# Reviewing a minibinder for an actinomycete flavin reductase

The target is an NADH-dependent flavin reductase from Actinomycetes, an enzyme that uses NADH to reduce flavin. The binder is an 87-residue minibinder.

Target sequence: MAAEVTPEEFRNAMARFPSGVVVVTASCEDDTPRGFTASSFCSVSLEPPLVLVCLADAADSSAVFARCDHFAVSVLAPEHQPLALLFATKGADKFSDALLQPSPFGLPTVREAPVQLDCAAYARYPAGDHTILIGRVTGVRLGEGSPMVYCEREFRRLC

Starting design: SEVALSPAERRALRILEYMFDGGFDPDRQEADPPGSEDASPEVMAEVSRLLRDLYRSIRTGSNAGMSPADSQIVDRLRELHDRLMSR

The two are predicted to dock like this:
């Protein structure tokens, strides 16, 4: 038996798993911000408080996130869907127009996100065509909005 | 279930379902999609601006659903998307 799971079969299977959507942001040493959209976010540890997110090695942002000491995670609400699309788009101008607000630690975060996390980079692990970026959570802010759900390649309501 | 959504969330959902039903993939993460290597910087700048404008419109608009301005933004985004995907 030599059959392989195709990328399309794999994506179809993963699309059946409901997830949240996050925007992850960091700054270069020259204060130039970078950011990306991901659904591959989860908690890792309580003590210390760790989260992970997976970043494609082919992403324009990968070099910044390979070296950054800090990053921020914003869990999105449905009203943030245009930002989710923007931060998933190669070559997009993500940071004009002051759409984001600085965290207390100077990183861009999504305004009124249900959850904002400040992270210190903790570890990085290559895994296939992605890197698992682990962050130690150093700050938490909770907003009033409901989180967005992504399932079957569509945005879904919680009910 | 729709009762649980805020007016802004409902507006955003309806606009995006209209515009991108079945087309969004958050795991793309800025990777080069098939056929995108020929996209001009001018087209990508316009896509960026339209998405930023749409977000601002959703955040500041009424709860009456999609406005004429939102519809124009969505139509322009659909046109650009179709051109990029037809290459």
């Amino acid at each position: 038996m030599a059959a392989e799971v195709t990328p399309e079969e794999f994506r179809n299977a993963m699309a059946r798993f409901p997830s949240g959507v996050v925007v992850v942001t960091a700054s270069c040493e020259d204060d130039t911000p970078r950011g990306f959209t991901a659904s591959s976010f989860c908690s890792v540890s309580l003590e210390p408080p760790l989260v992970l997110v997976c970043l494609a090695d082919a992403a324009d942002s990968s070099a910044v996130f390979a070296r950054c000491d800090h990053f921020a995670v914003s869990v999105l609400a449905p009203e943030h869907q245009p930002l989710a699309l923007l931060f998933a788009t190669k070559g997009a101008d993500k940071f004009s127009d002051a759409l984001l607000q600085p965290s207390p630690f100077g990183l861009p975060t999504v305004r009124e996100a249900p959850v904002q996390l400040d992270c210190a980079a903790y570890a990085r692990y290559p895994a296939g065509d992605h890197t698992i970026l682990i962050g130690r959570v150093t700050g938490v802010r909770l907003g009033e909005g409901s989180p967005m759900v992504y399932c079957e390649r569509e945005f879904r309501r919680l009910c | 279930s729709e009762v649980a959504l805020s007016p802004a969330e409902r507006r955003a959902l309806r606009i995006l379902e209209y515009m991108f039903d079945g087309g969004f993939d958050p795991d793309r993460q800025e990777a080069d999609p098939p056929g995108s290597e020929d996209a001009s910087p001018e087209v990508m700048a316009e896509v960026s601006r339209l998405l930023r404008d749409l977000y601002r419109s959703i955040r500041t608009g009424s709860n009456a659903g999609m406005s004429p301005a939102d519809s124009q933004i969505v139509d322009r985004l659909r046109e650009l998307h179709d051109r990029l995907m037809s290459r």

The starting design met the target through helix 1, the long loop after it and helix 2. In the loop, binder Phe24 sat among target Ala84, Leu85, Ala88, Tyr150 and Phe155. Gln29 hydrogen-bonded to the backbone of target Cys54 and Ala56, while Glu30 paired with target Lys94 and hydrogen-bonded around Asp60 and Ser61. On helix 2, binder Leu51, Leu54, Tyr55 and Ile58 covered a greasy patch around target Pro82, Leu85 and Leu86. Nearby, Arg52 and Arg56 faced the acids Asp93 and Asp97, and Arg59 faced Glu112.

Every structure and outcome below was computed, not measured, and the predictions may be mistaken; whether any of these designs binds is unknown.

## 1. Pro26→Gly and Leu51→Trp

With the replacements Pro26→Gly in the loop and Leu51→Trp on helix 2, predicted affinity was much lower, so the starting design stayed the template. Pro26 had rested against target Ser39 and Tyr150, and Leu51 against target Leu85 and Leu86. The model could not place the variant reliably, so its new contacts are unknown. One plausible cost is that glycine has no side chain to fill proline's place, but the pair cannot be separated.

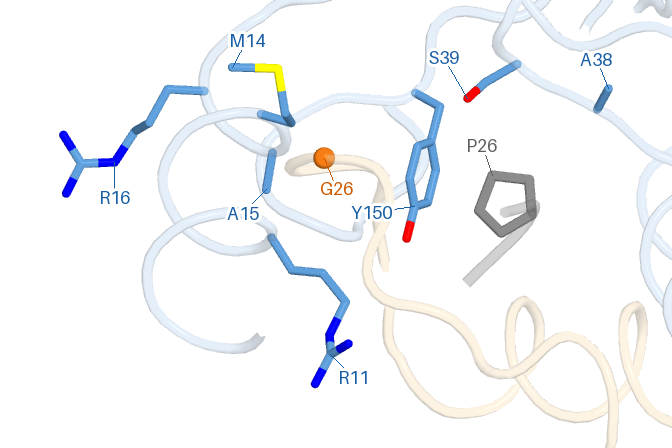
Close-up of Pro26→Gly, with the variant laid onto the earlier design's pose: old side chain gray, new one orange, and target residues including Ser39 and Tyr150 blue. These views use one predicted model apiece and draw its polar contacts as dashes; the discussion ignores those that don't recur across predictions.

## 2. Arg52→His and Arg59→Phe

This variant carried two helix 2 replacements, Arg52→His and Arg59→Phe, and was a much poorer predicted binder than the template, which was kept. Arg52 had formed salt bridges with target Asp93 and Asp97 and lain along Leu86, Ser96 and Leu99; Arg59 had paired with target Glu112. No trustworthy placement came back for the new side chains. Phenylalanine cannot pair with an acid as arginine does, which may have contributed, though the share of each replacement is unknown.

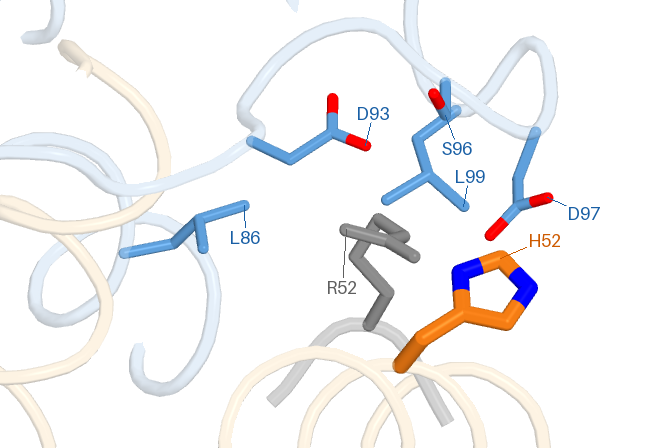
Close-up of Arg52→His, with the variant laid onto the earlier design's pose, near target Leu86, Asp93, Ser96, Asp97 and Leu99.

## 3. Phe24→Ile and Gln29→Asp

Phe24→Ile and Gln29→Asp both changed the loop, and the variant came out behind the template in the prediction, by a plain margin. The template was unchanged. Phe24 had filled a mostly greasy site lined by target Ala84, Leu85, Ala88, Tyr150 and Phe155. Gln29 had touched target Phe36 and Leu55 while its side chain hydrogen-bonded to the backbone of Cys54 and Ala56. The variant's own contacts could not be modelled with confidence. Aspartate brings a negative charge where a neutral amide had fitted, a possible reason for the drop.

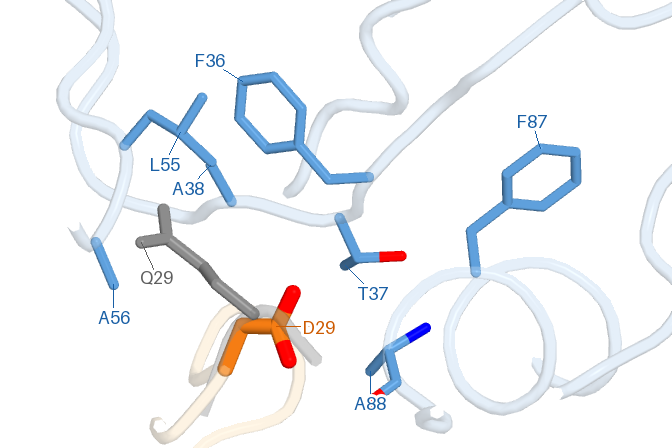
Close-up of Gln29→Asp, with the variant laid onto the earlier design's pose, near target Phe36, Thr37, Leu55 and Ala56.

## 4. Arg11→Ala and Arg28→Lys

Together, Arg11→Ala on helix 1 and Arg28→Lys in the loop were expected to enhance affinity by a large margin, and this variant became the template. The edited sites do not explain why. Residue 11 had no lasting contact with the target before or after. Arg28 had only grazed target Ala88, and Lys28 came near target Arg11, another positive charge. Elsewhere, binder Leu51 reached target Pro82, His81 hydrogen-bonded to target Gln81 and Met85 met target Pro78, while Asp32 lost its salt bridge with target Lys90. Which replacement helped is unresolved.

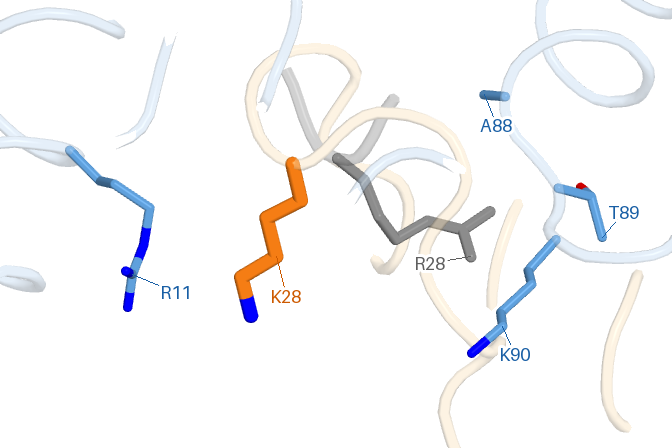
Close-up of Arg28→Lys, near target Arg11, Ala88, Thr89 and Lys90.

## 5. Ser48→Glu and Arg52→Ala

Adding Ser48→Glu and Arg52→Ala to helix 2 gave a variant with much lower predicted affinity, and the template stayed in place. Ser48 had touched target Ala92 and hydrogen-bonded to the backbone of Asp93; Glu48 lay against target Leu86 instead. Ala52 kept contact with target Leu99 but gave up the salt bridges to Asp93 and Asp97. A likely factor is the new acid at position 48, close to a target surface that already carries acids, though the two replacements were not tested apart.

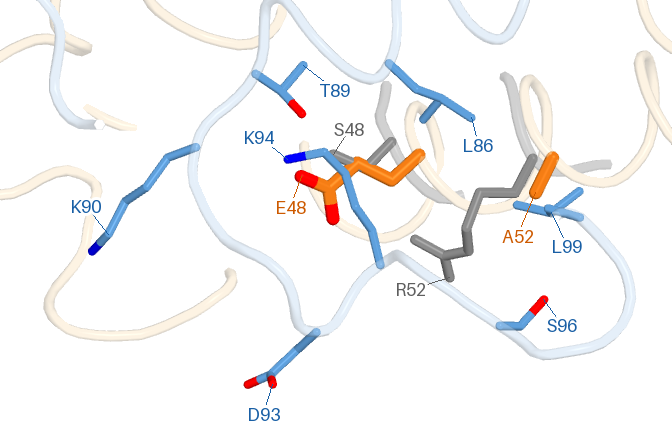
Close-up of Ser48→Glu and Arg52→Ala, near target Leu86, Asp93, Ser96 and Leu99.

## 6. Glu30→Ile and Met85→Phe

Glu30→Ile in the loop and Met85→Phe on helix 3 were predicted to reduce affinity sharply, so neither went forward. Glu30 had been among the busiest binder residues, with a salt bridge to target Lys94 and hydrogen bonds around Asp60 and Ser61. Met85 had nestled among target Pro78, Gln81, Met148, Phe155 and Arg156. The variant's pose was too uncertain to read. Isoleucine can neither pair with Lys94 nor hydrogen-bond through its side chain, which probably hurt; the effect of Phe85 cannot be told apart.

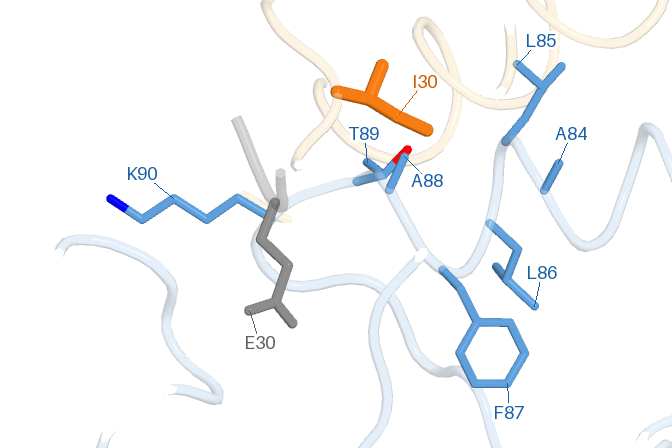
Close-up of Glu30→Ile, with the variant laid onto the earlier design's pose, near target Ala84, Phe87, Ala88 and Lys90.

## 7. Gln29→Glu and Glu30→Arg

Here two neighbouring loop residues changed, Gln29→Glu and Glu30→Arg, and the result was a far poorer predicted binder than the template, which remained. In the template, the Gln29 side chain hydrogen-bonded to target His130 and to the backbone of Cys54 and Ala56, while Glu30 held target Lys94. The new contacts were not reliably modelled. Arginine at position 30 would set positive charge against the positive Lys94, a reasonable explanation for at least part of the loss.

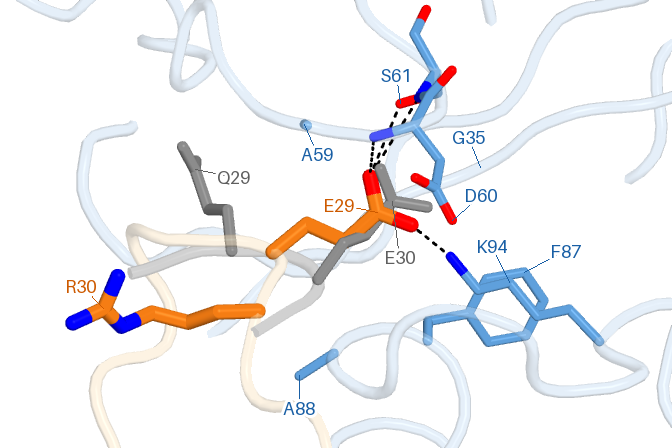
Close-up of Glu30→Arg and Gln29→Glu, near target Ala59, Asp60, Ser61, Ala88 and Lys94.

## 8. Asp32→Trp and Arg56→Ala

The combination of Asp32→Trp in the loop and Arg56→Ala on helix 2 fell far behind the template in predicted affinity, and was dropped. Asp32 had made only light contact with target Lys90, whereas Trp32 lay firmly against it. Ala56 lost the salt bridge that Arg56 had made with target Asp97, and binder Tyr55 picked up target Glu79. More contact at position 32 therefore did not mean a better prediction. Trading an acid for a large greasy ring beside a lysine may be unfavorable, but the pair leaves the cause open.

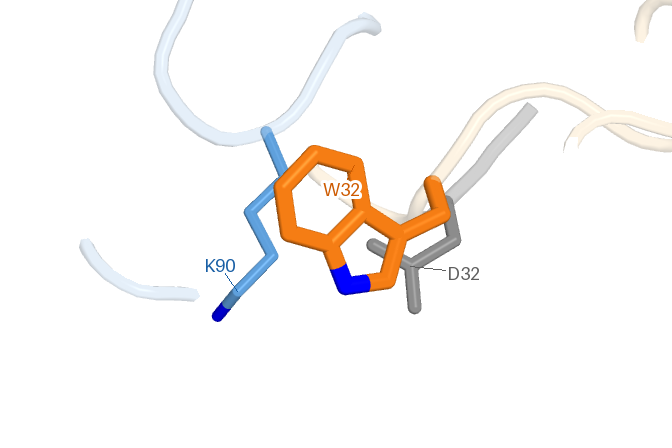
Close-up of Asp32→Trp, near target Lys90.

## 9. Ile58→Arg and Met85→Glu

Ile58→Arg on helix 2 and Met85→Glu on helix 3 made a much poorer predicted binder, leaving the template as it was. Ile58 had covered target Glu79 and Pro82; Arg58 instead sat near target Arg157, which is also positive. Met85 had contacted Pro78, Gln81, Met148, Phe155 and Arg156 on the target, and Glu85 held none of them. New touches by binder Arg52 on target Leu86 and Arg56 on Leu99 did not compensate. Putting charges in place of two greasy side chains is the probable problem.

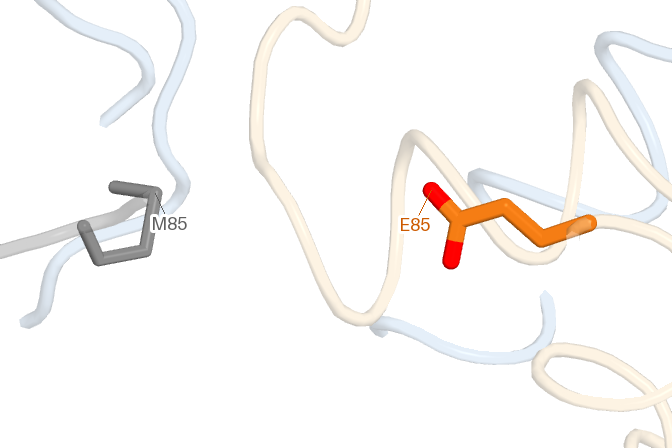
Close-up of Met85→Glu, with the old binder laid onto the new pose; no target residue lies close enough to be drawn.

## 10. Gln29→Asn and Tyr55→Ala

Gln29→Asn in the loop and Tyr55→Ala on helix 2 gave a variant that came out plainly ahead in the prediction and became the template. Asn29 lost the hydrogen bond to target His130, but its side chain bonded to the backbone of Thr37 as well as Cys54 and Ala56, and it touched Phe36 and Leu55. Ala55 gave up target His80 yet stayed against Pro82, Leu83 and Leu99. Binder Arg59 also regained its salt bridge with target Glu112. The shorter, still neutral amide may suit this site, although the gain belongs to the pair.

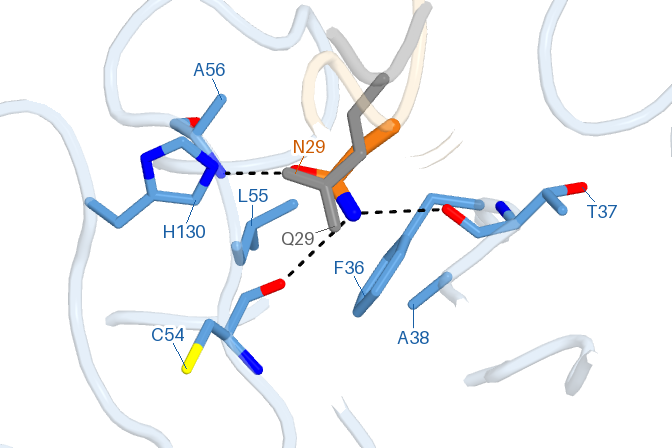
Close-up of Gln29→Asn, near target Phe36, Thr37, Cys54, Leu55, Ala56 and His130.

## 11. Met19→Lys and Lys28→Glu

Once Met19→Lys on helix 1 and Lys28→Glu in the loop were introduced, predicted affinity was lower by a plain amount, and the template was retained. Lys19 still lay against target Leu85, as Met19 had. Glu28 gained a salt bridge with target Arg11, and binder Asp27 and Asn29 gained hydrogen bonds to Ser39 and His130. Against that, binder Pro33 left target Thr89 and Arg52 left Leu86. A charged lysine is a weaker match than methionine for Leu85, which may matter, but the contacts do not settle it.

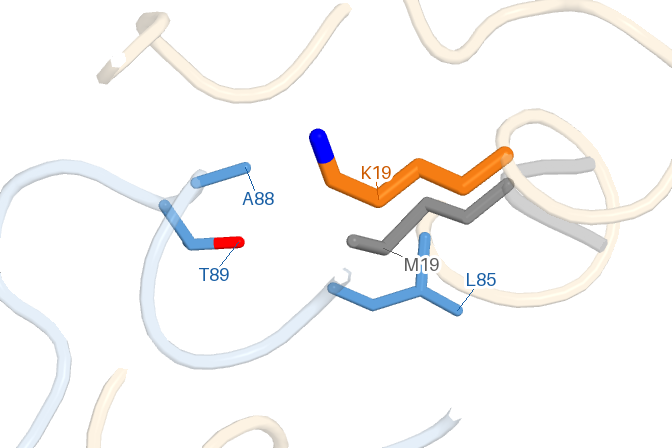
Close-up of Met19→Lys, near target Leu85, Ala88 and Thr89.

## 12. Asp27→Tyr and Leu84→Gln

Asp27→Tyr in the loop and Leu84→Gln on helix 3 made a better predicted binder, by a plain margin, and the template was updated to include both. Residue 27 kept its backbone hydrogen bond to target His130, while the new tyrosine side chain also covered target Phe10, Arg11 and His130. Gln84 gained a hydrogen bond to target Gln81, where Leu84 had made only slight contact. Some touches were lost, from binder Phe24 to Leu85 and from Pro26 to Ser39. An aromatic ring suits a site containing Phe10 and His130, a likely but unisolated contribution.

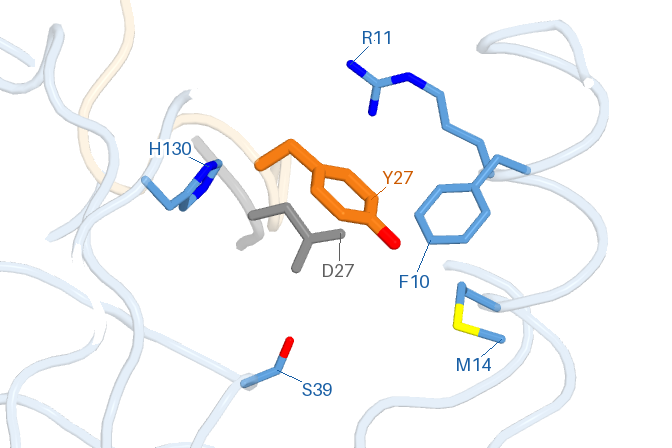
Close-up of Asp27→Tyr, near target Phe10, Arg11, Met14, Ser39 and His130.

## 13. Phe24→Lys and Glu30→Phe

Phe24→Lys and Glu30→Phe altered two central loop positions, and the variant was expected to reduce affinity greatly; the template did not change. Phe24 had been surrounded by target Thr37, Ala38, Ala88, Tyr150 and Phe155, and Glu30 had paired with Lys94 and bonded to Ser61. Where the new side chains would sit could not be modelled dependably. The swap put a charge at a mostly greasy site and removed the acid facing Lys94, so either change, or both, could account for the loss.

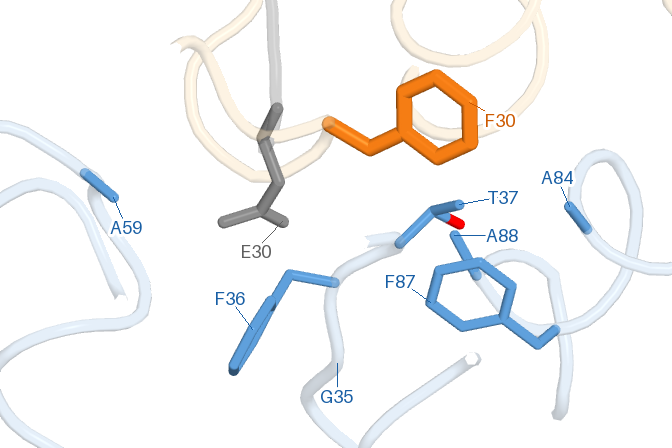
Close-up of Glu30→Phe, near target Phe36, Thr37, Ala59, Phe87 and Ala88.

## 14. Phe24→Val and Asp32→Val

Two valines entered the loop through Phe24→Val and Asp32→Val, and predicted affinity was much lower than the template's, which was kept. Val24 held on to target Ala88 and Phe155, and its backbone still bonded to Tyr150, but contact with Thr37 and Ala38 and side-chain packing against Tyr150 were gone. Val32 lay against target Lys90, which Asp32 had only brushed. Valine is smaller than phenylalanine and probably left the site at position 24 underfilled, though the change at 32 may have added to the loss.

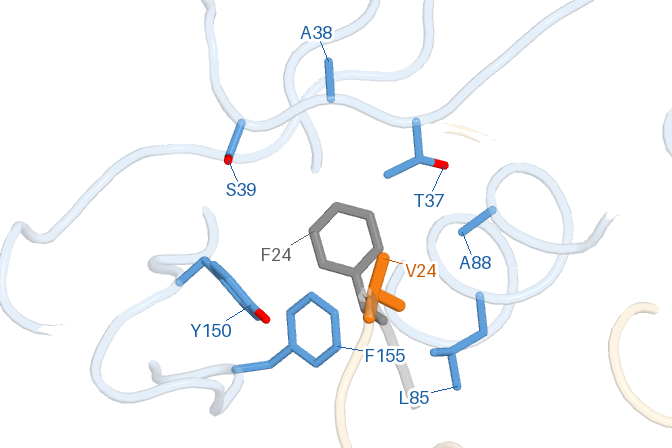
Close-up of Phe24→Val, near target Thr37, Ala38, Ala88, Tyr150 and Phe155.

## 15. Asp25→Leu and Ala31→Val

The loop replacements Asp25→Leu and Ala31→Val left the variant plainly behind in the prediction, and the template stood. Asp25 had formed a salt bridge with target Arg11; Leu25 moved onto target Thr37 and Tyr150. Residue 31 kept its backbone hydrogen bonds with target Ala88 and Lys90, and binder Glu30 gained contact with Ala59. The lost charge pair with Arg11 is the clearest candidate for the drop, though Val31 cannot be excluded.

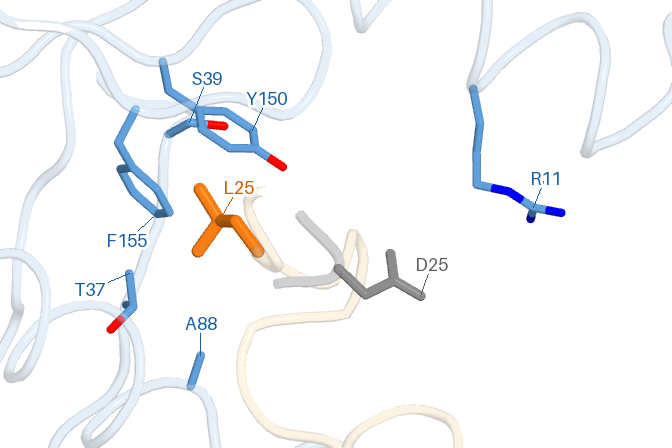
Close-up of Asp25→Leu, near target Arg11, Thr37, Ser39, Ala88 and Tyr150.

## 16. Leu54→Ala and Ala55→Tyr

Leu54→Ala and Ala55→Tyr shifted bulk from one helix 2 position to the next, and predicted affinity was essentially unchanged, so the template was not replaced. Ala54 still touched target Pro82. Tyr55 regained target His80 while keeping Pro82, Leu83 and Leu99, and binder Phe20 also reached Pro82. The greasy cover over Pro82 was thus preserved, which may be why the result held level, although opposing effects could also have cancelled.

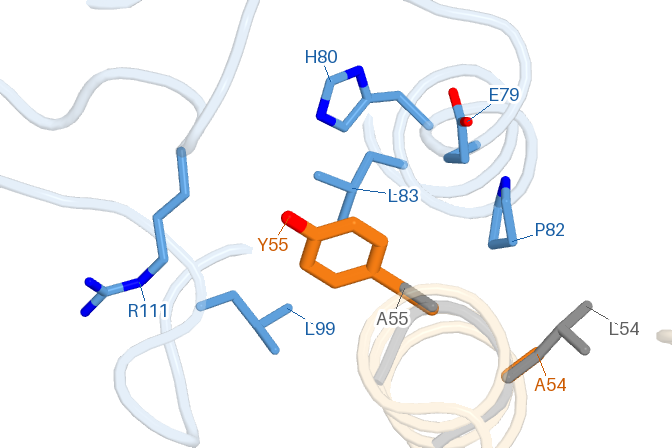
Close-up of Ala55→Tyr and Leu54→Ala, near target Glu79, His80, Pro82, Leu83 and Leu99.

## 17. Arg52→Thr and Arg56→Ala

Arg52→Thr and Arg56→Ala removed two positive charges from helix 2, yet the variant was predicted to bind about as well as the template, which again stayed. Arg52 had made salt bridges with target Asp93 and Asp97 and a hydrogen bond to the backbone of Asp93; Thr52 touched only Leu99. Residue 56 made slight contact before and after. The lost salt bridges would suggest a penalty, and the contacts do not explain why none was predicted.

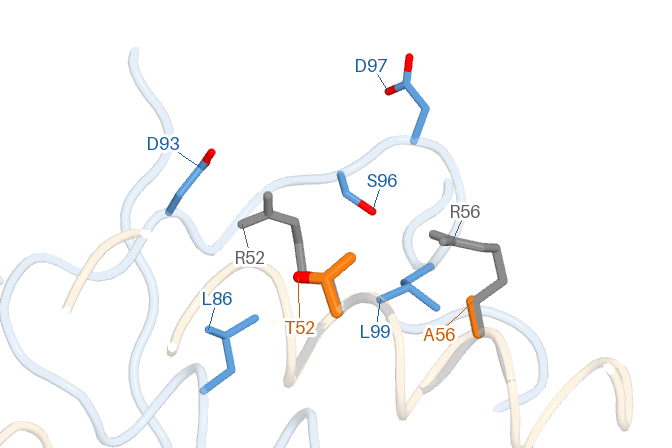
Close-up of Arg52→Thr and Arg56→Ala, near target Leu86, Asp93, Ser96, Asp97 and Leu99.

## The best design and what this target wants

The best predicted design was the variant from section 12, which carried Arg11→Ala, Asp27→Tyr, Arg28→Lys, Gln29→Asn, Tyr55→Ala and Leu84→Gln. Its predicted affinity was far higher than that of the starting design.

Final design: SEVALSPAERAALRILEYMFDGGFDPYKNEADPPGSEDASPEVMAEVSRLLRDLARSIRTGSNAGMSPADSQIVDRLRELHDRQMSR

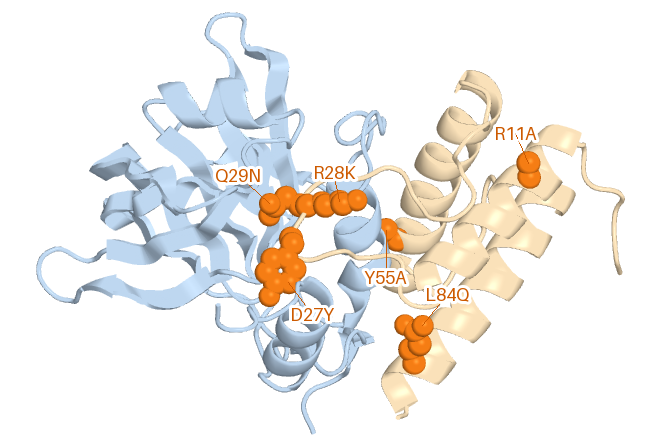
The whole final complex, with the target pale blue, the binder pale orange and the side chains that differ from the start shown as orange spheres.

The predictions favored a binder whose loop carries much of the interface. Position 24 wants a large aromatic side chain: phenylalanine fills the site near target Ala88, Tyr150 and Phe155, and isoleucine, lysine and valine all appeared in losing pairs. Position 29 wants a neutral amide that reaches the backbone of target Cys54 and Ala56. Asparagine was in a winning pair, while aspartate and glutamate were in losing ones. Position 30 wants glutamate facing target Lys94; isoleucine, arginine and phenylalanine each came with a large predicted loss.

Around these, tyrosine at 27 suits target Phe10 and His130, and aspartate at 25 suits Arg11. Large or greasy replacements for Asp32 are best avoided, since tryptophan and valine both accompanied large losses. Pro26 is also worth keeping.

On the helices, the surface around target Pro82 and Leu85 favors greasy side chains, with Leu51, Ile58 and Met85 the ones to preserve. Positions 54 and 55 seem more forgiving while Pro82 stays covered. A small polar serine at 48 looks safer than an acid near Asp93. Arg52 forms attractive salt bridges, but its replacement by threonine alongside Arg56→Ala cost nothing in the prediction, so its importance is uncertain.

Every variant changed two residues at once, so these lessons describe likely preferences, not proven single-residue effects. The most useful next step would be to test the replacements at 24, 29, 30 and 32 one at a time.